The target is a DUF5666 domain-containing protein from Nitrospirota.

Target sequence: MAKNGLRFTTTGLFLLTVLWLCSMASAKDQEPFHVLGTVTSIDAKHIEVKTAKGSVVSLLLTKQVKYKNKGNPKSLDPPAVGDRVIIEASKDEKNKKVIATVVHYSAMRNAPPSR

Starting nanobody, numbered sequentially along the chain: QVQLVESGGGLVQAGGSLRLSCAASGFTDSIIFIGWYRQAPGKQRELVAAIDEGGGTFYADFVEGRFTISRGNAKNTVYLQMNSLSVEDTAVYYCATQTVTAGLTVYQYWGQGTQVTVSS

The two are predicted to dock like this:
């Protein structure tokens, strides 16, 4: 057998790489996570939300966050302190971080009058 | 022992209605959130509606006034009244709760799900 393929070939490296990537993909959190409550503070990098039981959850805001105001759908403004929100979030369990991806709220500020 | 029991799913014609129920029991930590999620084949699980302990509610945009979340007489029972159903509402519907521990850690729990099938 002239196949001394005990040398690690490109094929062998590819298989190891694929297995490693599959392990990384299976560790990714696919479970949806939402935070419901009232805004207690907000700035460019963080939003804090108080739940009905009084617990405060702090979420990171990134440049990719989306704000959706049902009371004024054309607005891109963030919520204000006191607004009730539900936040679509991702949990980074490795780093214990909660990242806001979409912030839903309903405020009638600057909305056109209803007919 | 913690339990979430969904009921009320089934087959319904388009334009019809269903009422889903979720009963949560065995929780020792404070429940701060009870909600309904759904998952259609090949799609990610998505929030439908939620209610907090203070009675505050939330509805996803696709609900468009067709669904109503409410509490029953037992404080840990939640209903989802689903009206004007369409084929797009076909999914497994899951009840979920969030609790907070004394250490302020939030945990999320899921029921087994109930199938809703809307026929055209």
């Amino acid at each position: 057998m002239a196949k001394n393929g005990l040398r690690f070939t490109t094929t062998g490296l590819f298989l190891l790489t694929v297995l490693w990537l599959c392990s990384m993909a299976s560790a990714k959190d696919q479970e949806p996570f939402h935070v419901l409550g009232t805004v207690t503070s907000i700035d460019a990098k963080h939003i804090e939300v108080k739940t009905a039981k009084g617990s405060v959850v702090s979420l990171l805001l990134t440049k990719q966050v989306k704000y959706k105001n049902k009371g004024n759908p054309k607005s891109l403004d963030p919520p204000a302190v006191g607004d009730r929100v539900i936040i679509e979030a991702s949990k980074d369990e490795k780093n214990k971080k909660v990242i806001a991806t979409v912030v839903h709220y309903s405020a009638m500020r600057n909305a056109p009058p209803s007919r | 022992q913690v339990q979430l029991v969904e009921s009320g799913g089934g087959l319904v014609q388009a334009g019809g209605s269903l009422r889903l129920s979720c009963a949560a029991s065995g929780f020792t930590d404070s429940i701060i959130f009870i909600g309904w999620y759904r998952q259609a084949p090949g799609k990610q699980r998505e929030l439908v509606a939620a209610i907090d302990e203070g009675g505050g509610t939330f509805y996803a945009d696709f609900v468009e006034g067709r669904f109503t979340i409410s509490r029953g007489n037992a404080k840990n029972t939640v209903y989802l009244q689903m009206n004007s159903l369409s084929v797009e509402d076909t999914a497994v519907y899951y009840c979920a709760t969030q609790t907070v521990t004394a250490g302020l850690t939030v945990y999320q729990y899921w029921g087994q799900g109930t199938q809703v099938t809307v026929s055209s």

All structures and binding effects here are computed estimates, and it would take experiments to confirm them.

## Two CDR3 glutamines

The binder's Gln98 hydrogen-bonds to the backbone of target His34, and its Gln108 to target Glu31 and the Pro32 backbone. What does Q98L+Q108R do?

Computed binding goes down, so the starting design remains the baseline. The mutant cannot be placed reliably on the target. Leucine cannot form a side-chain hydrogen bond, which may be part of the cost, but either swap could be responsible.

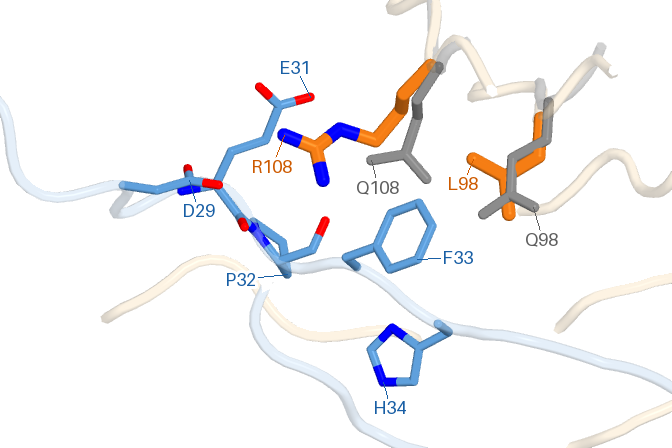
Q98L+Q108R overlaid on the baseline pose, with old side chains in gray, new ones in orange, and target residues, including Glu31, Pro32 and His34, in blue. These views use one predicted model apiece and draw its polar contacts as dashes; some don't hold up in repeat predictions, and the text doesn't count them.

## Moving a negative charge

The binder's Asp52 forms a salt bridge with target Arg84 and rests against Leu36 and Ala52, while its Val106 lies on target Phe33. How does D52N+V106E fare?

It is predicted to bind more weakly, and its pose is uncertain. Neutralizing an acid beside an arginine could hurt, as could placing a charge against an aromatic ring.

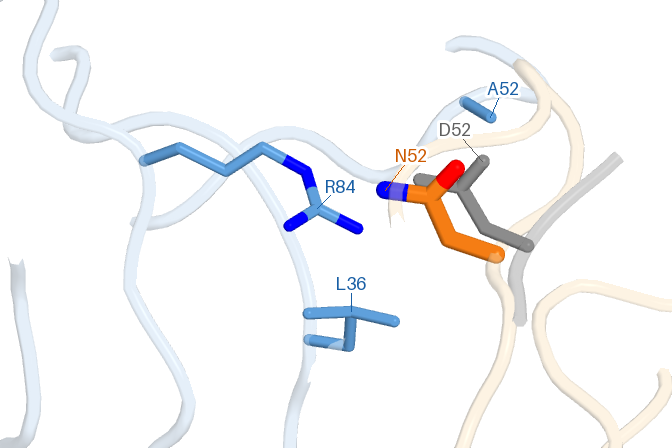
D52N overlaid on the baseline pose, near target Leu36, Ala52 and Arg84.

## The CDR2 aromatic pair

Binder Phe58 sits against target Ile86 and His104, and binder Tyr59 hydrogen-bonds through its backbone to target Lys70. What do you expect from F58L+Y59F?

The modelled interaction gets weaker, with no dependable pose to inspect. Phenylalanine at 59 could still make a backbone bond, so suspicion leans toward the lost ring at 58, though the swaps are not tested separately.

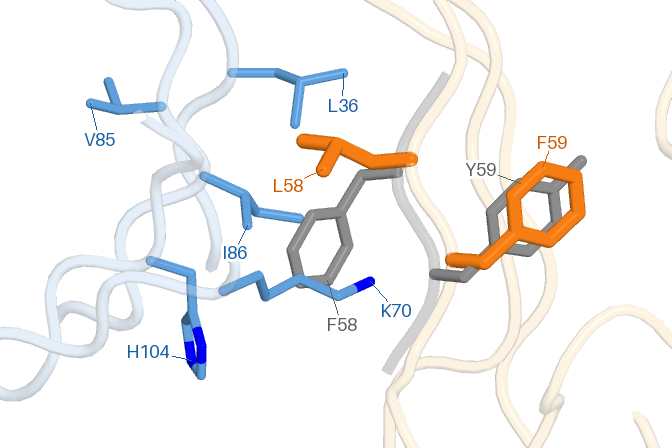
F58L+Y59F with target Lys70, Ile86 and His104.

## Larger side chains at 56 and 106

The binder's Gly56 just grazes target Arg84, and its Val106 contacts target Phe33. What happens when G56L+V106Y enlarges both?

The pair is predicted to be deleterious. Crowding or a change in loop shape is conceivable, but there are no trustworthy contacts to explain the result.

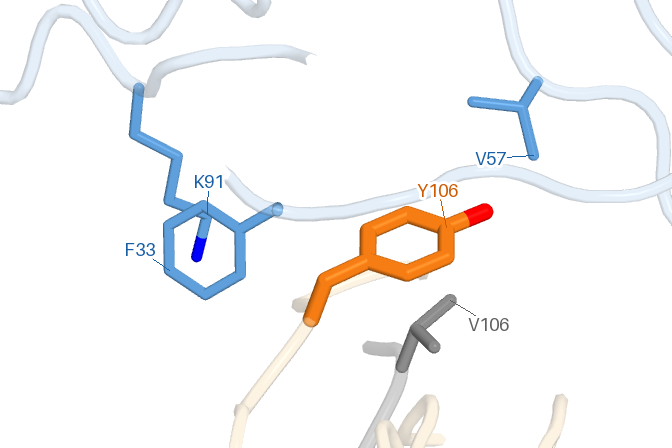
V106Y beside target Phe33, Val57 and Lys91.

## Polar residues at 58 and 59

Return to binder Phe58, against target Ile86 and His104, and binder Tyr59, whose backbone bonds to target Lys70. What if F58N+Y59D makes both small and polar?

Computed binding drops, and no clear binding mode emerges. Asparagine is probably a poor partner for the target's greasy Ile86, although the swap at 59 may also contribute.

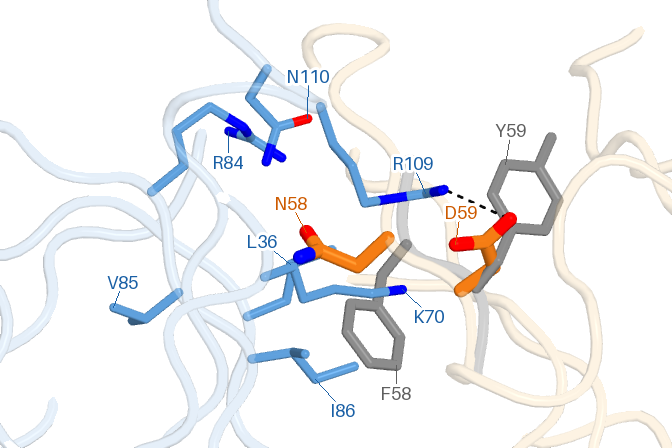
F58N+Y59D near target Lys70, Arg84 and Ile86.

## Hydrophobic swaps at 52 and 106

Binder Asp52 pairs with target Arg84 next to Leu36 and Ala52, and binder Val106 leans on target Phe33. Does D52F+V106I suit these surroundings?

This mutant is predicted to bind more weakly, leaving the starting design as the baseline. Its placement is unresolved. Replacing a small acid with a bulky ring is the more drastic swap, and so the likelier cause.

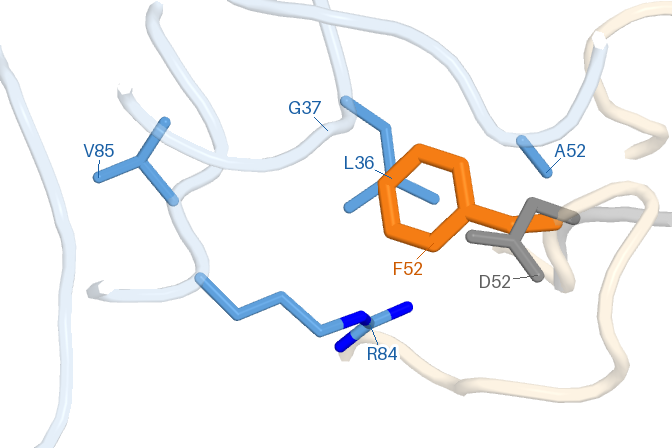
D52F superimposed on the baseline pose, with target Leu36, Ala52 and Arg84.

## An acid and a glycine

The binder's Ile32 lies against target Thr51 and Lys53, while its Leu104 only brushes target Ser55. Where does I32E+L104G take us?

Computed binding goes up, and this mutant becomes the baseline. Glu32 keeps the packing and adds hydrogen bonds to target Thr51 and the Lys53 backbone, suggesting that this polar patch prefers a polar partner. Gly104 lightly touches target Val56 and Val57, and binder Val106 now reaches Val57 too, perhaps because glycine lets CDR3 settle differently. Either swap may supply the gain.

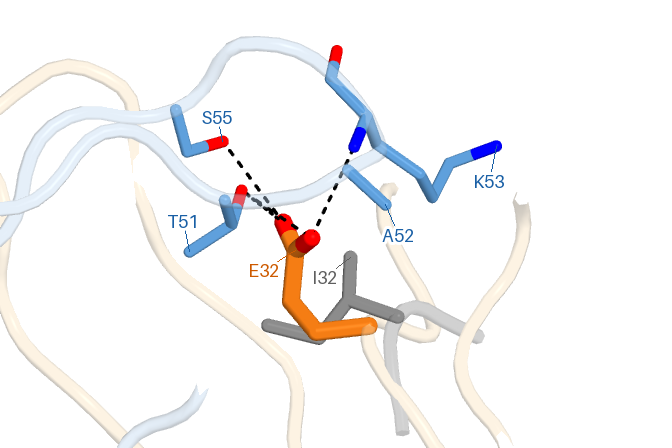
I32E among target Thr51, Ala52, Lys53 and Ser55.

## Neighbours in CDR1

Binder Glu32 now hydrogen-bonds to target Thr51 and the Lys53 backbone, and the binder's own Phe33 rests on target Leu36. How does E32Q+F33L compare?

It is predicted to be neutral and is not carried forward. Gln32 touches target Thr51 without those hydrogen bonds, while Leu33 keeps the contact with target Leu36, joined by binder Asp52. The added packing may compensate, or the bonds may be worth less than they appear.

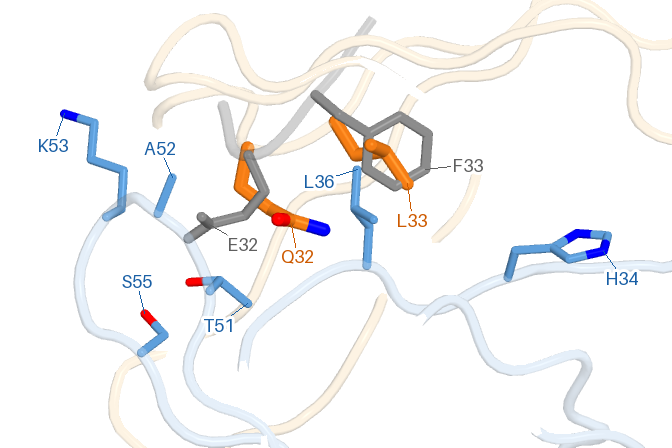
E32Q+F33L with target Leu36, Thr51 and Lys53.

## Across all three loops

In the binder, Ile31 skims target Lys53, Phe58 contacts target Ile86, and Gln98 bonds to the target's His34 backbone. Binder Val106 sits on target Phe33 and Val57, with a backbone hydrogen bond to Lys91. What comes of I31Y+F58V+Q98V+V106D?

The modelled interaction gets much weaker, and no pose is convincing. Plausibly several costs add up: less hydrophobic surface at 58, no side-chain hydrogen bond at 98, and a charge facing a nonpolar patch at 106.

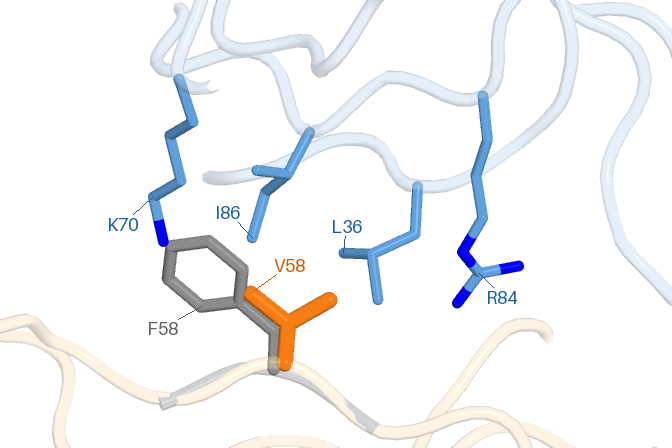
F58V overlaid on the baseline pose, near target Leu36 and Ile86.

## One grows, one shrinks

The binder's Phe33 lies on target Leu36, and its Glu53 both touches target Lys53 and forms a salt bridge with it. Which way does F33W+E53A go?

It is predicted to bind more tightly and becomes the baseline. Trp33 keeps the Leu36 contact and adds a hydrogen bond to the target's His34 backbone, while Ala53 still touches Lys53 without the salt bridge. Binder Glu32 and Tyr37 gain bonds to the backbones of target Ala52 and His34, respectively, as binder Tyr37, Arg45 and Gln108 let go of target Pro32. Tryptophan's combination of a broad ring and an NH donor is an attractive explanation, but its effect is not isolated.

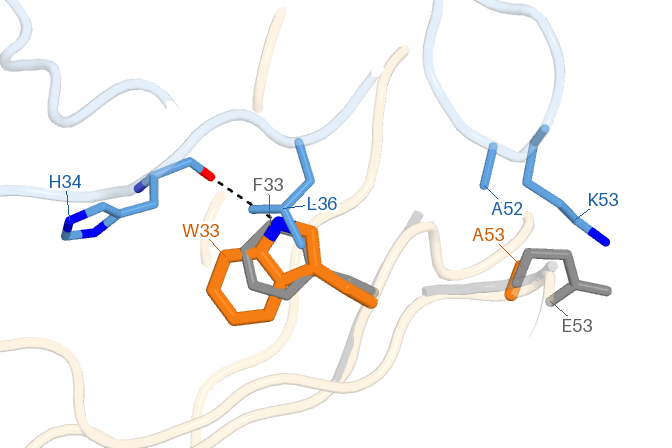
F33W+E53A with target His34, Leu36 and Lys53.

## A hydroxyl and a ring

Binder Ala53 touches target Lys53, whereas binder Gly56 has no consistent partner. What does A53S+G56F change?

Computed binding stays about level, and the baseline stands. Ser53 keeps the Lys53 contact and Phe56 settles against target Arg84. However, binder Asp52 loses its salt bridge to that arginine, and binder Tyr37 its bond to the target's His34 backbone. Gains and losses may simply cancel.

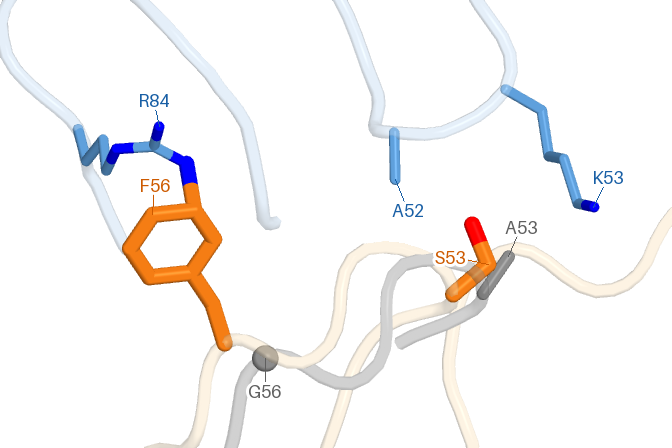
A53S+G56F beside target Ala52, Lys53 and Arg84.

## Four swaps, including a proline

The binder's Ile34 makes no lasting contact, its Ala53 touches target Lys53, and its Val100 meets target Ser55 and Val57. Its Val106 lies on target Phe33 and Val57 and bonds through the backbone to Lys91. What is your guess for I34M+A53S+V100I+V106P?

The set is predicted to be beneficial, and all four swaps enter the baseline. Pro106 nestles against target Phe33, Lys91 and Val98, keeping the backbone bond. Ile100 and Ser53 retain their predecessors' partners, and Met34 still has none. Binder Glu32 exchanges its bonds to the target's Ala52 and Lys53 backbones for one to Ser55. Proline may fit this patch while stiffening the loop, though the other swaps could share the credit.

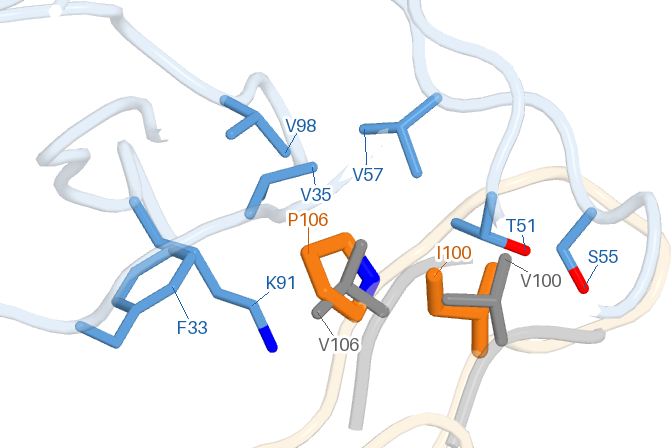
V100I+V106P against target Phe33, Ser55, Val57, Lys91 and Val98.

## Charges near two lysines

Binder Ser53 touches target Lys53, and binder Pro106 contacts target Phe33, Lys91 and Val98. Next along the binder, Tyr107 grazes that Lys91 and Gln108 rests on that Phe33. How does S53D+P106V+Y107R+Q108E perform?

Computed binding goes down sharply, even though Asp53 and Glu108 form salt bridges with target Lys53 and Lys91, respectively. Val106 returns to target Phe33 and Val57, and Arg107 hardly reaches Lys91. Salt bridges may not repay the cost of stripping water from their charges. Losing proline, or putting arginine near lysine, could also hurt.

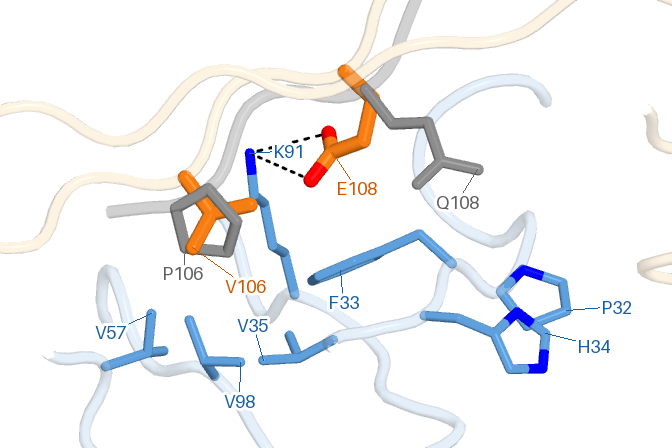
P106V+Q108E with target Phe33, Val57, Lys91 and Val98.

## Aliphatic residues in CDR3

The binder's Gln98 bonds to the target's His34 backbone, and its Pro106 sits among target Phe33, Lys91 and Val98. What follows from Q98L+P106V?

The modelled interaction weakens. Leu98 trades the hydrogen bond for contact with target Phe33, and Val106 lies against target Phe33 and Val57. Binder Trp33 gains contact with target His34, while binder Arg45 loses a salt bridge to target Glu31. The new packing apparently fails to replace what glutamine and proline provide together.

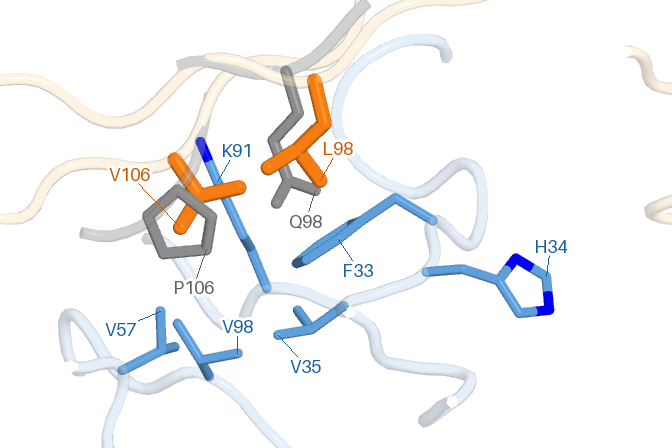
Q98L+P106V near target Phe33, His34, Val57 and Val98.

## Two light contacts

Binder Gly56 only just reaches target Arg84, as binder Tyr107 does target Lys91. What should G56P+Y107W do?

This mutant is predicted to bind far more weakly, and the binder shifts on the target. Pro56 has no stable contact, while Trp107 lands on target Leu36. Glycine allows backbone angles that proline forbids, so CDR2 may be distorted, or the larger ring may encourage the shift.

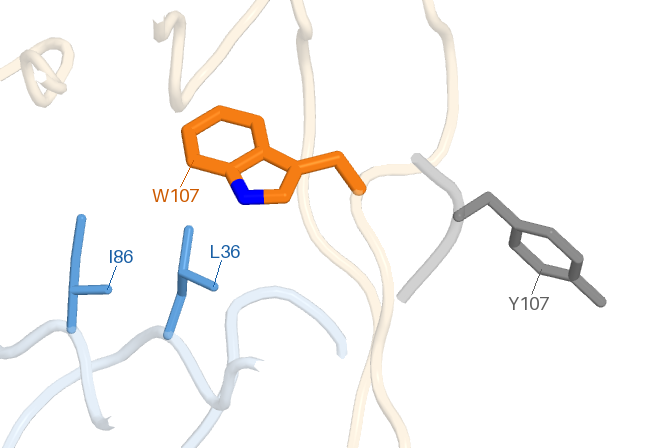
Y107W near target Leu36 and Ile86, with the baseline binder overlaid on the mutant's pose.

## Amides at 52 and 100

The binder's Asp52 touches target Ala52 and pairs with Arg84, while its Ile100 lies across target Ser55 and Val57. What is the effect of D52Q+I100N?

It is predicted to be deleterious. Gln52 contacts target Leu36 without the salt bridge, and Asn100 exchanges its packing for a hydrogen bond to target Ser55. Elsewhere, binder Glu32 and Gln108 gain bonds to the target backbone, but binder Glu32, Arg45 and Ser53 lose their respective links to target Ser55, Glu31 and Lys53. The lost charge pairing and hydrophobic cover probably outweigh the new bonds.

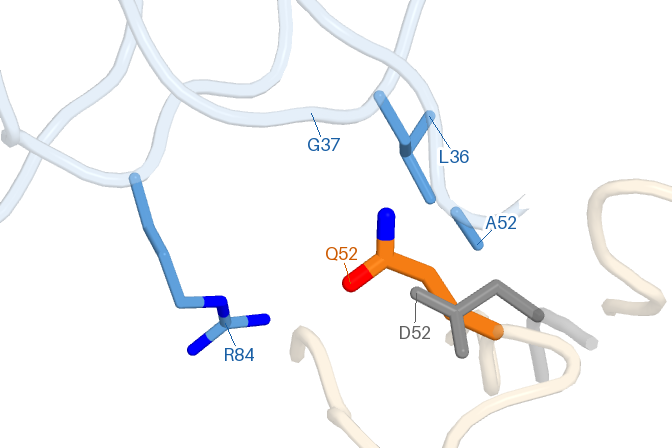
D52Q with target Leu36, Ala52 and Arg84.

## Positions 50 and 108

Binder Ala50 brushes target Leu36, and binder Gln108 leans on target Phe33. How does A50G+Q108L turn out?

Computed binding falls steeply, so the baseline is unchanged. Gly50 makes no consistent contact, Leu108 still meets target Phe33, and binder Arg45 loses its salt bridge to target Glu31. These modest differences do not readily explain so large a drop, though glycine may loosen the base of CDR2.

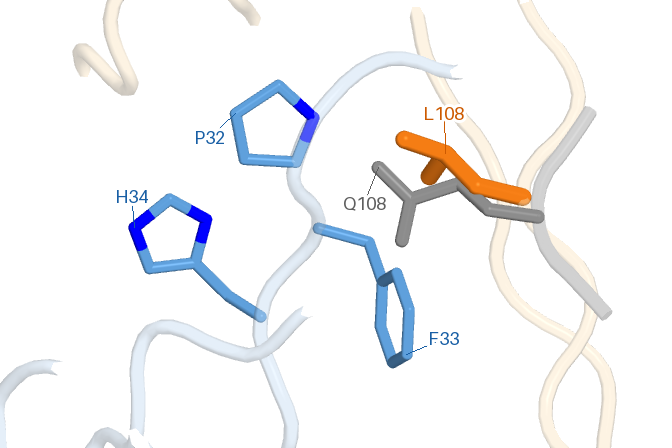
Q108L beside target Pro32, Phe33 and His34.

## What the target wants

The best design is the starting nanobody with I32E+F33W+I34M+E53S+V100I+L104G+V106P, and it is predicted to bind far more tightly than the start.

Its sequence: QVQLVESGGGLVQAGGSLRLSCAASGFTDSIEWMGWYRQAPGKQRELVAAIDSGGGTFYADFVEGRFTISRGNAKNTVYLQMNSLSVEDTAVYYCATQTITAGGTPYQYWGQGTQVTVSS

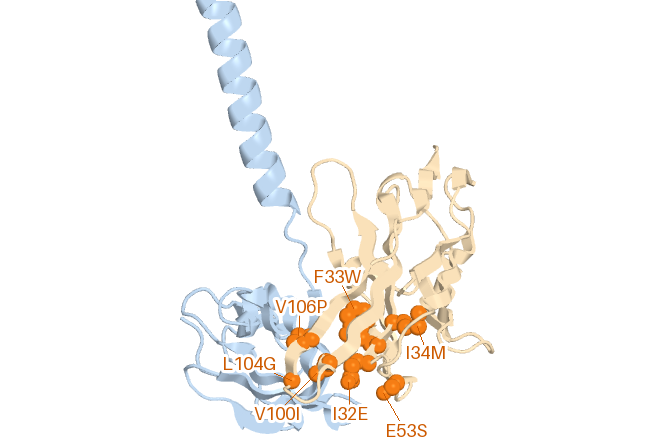
The final complex, with the target in pale blue, the binder in pale orange, and side chains that differ from the start as orange spheres.

The predictions favor a binder that both covers the target strand from Phe33 to Leu36 and hydrogen-bonds to it. Binder Trp33, Tyr37 and Gln98 all bond to the target's His34 backbone. Around them, the favored contacts are largely nonpolar: a compact proline at 106 against target Phe33 and Val98, a branched hydrophobic residue at 100 over target Val57, and binder Leu47 and Phe58 on target Ile86.

Near target Thr51 to Ser55, they favor a polar residue such as glutamate at binder position 32 and a small, uncharged one at 53. Binder Arg45, Asp52 and Asp61 supply charge partners for target Glu31, Arg84 and Lys70, although one mutant loses the Arg84 bridge with no net predicted cost.

The predictions argue against replacing binder Asp52, Phe58, Gln98 or Gln108, and against an acid or tyrosine at 106, proline at 56, or glycine at 50. Each warning comes from combined swaps, so it is tentative for any single position. Across the series, computed binding seems to reward close fit together with well-placed hydrogen bonds more than it rewards extra salt bridges.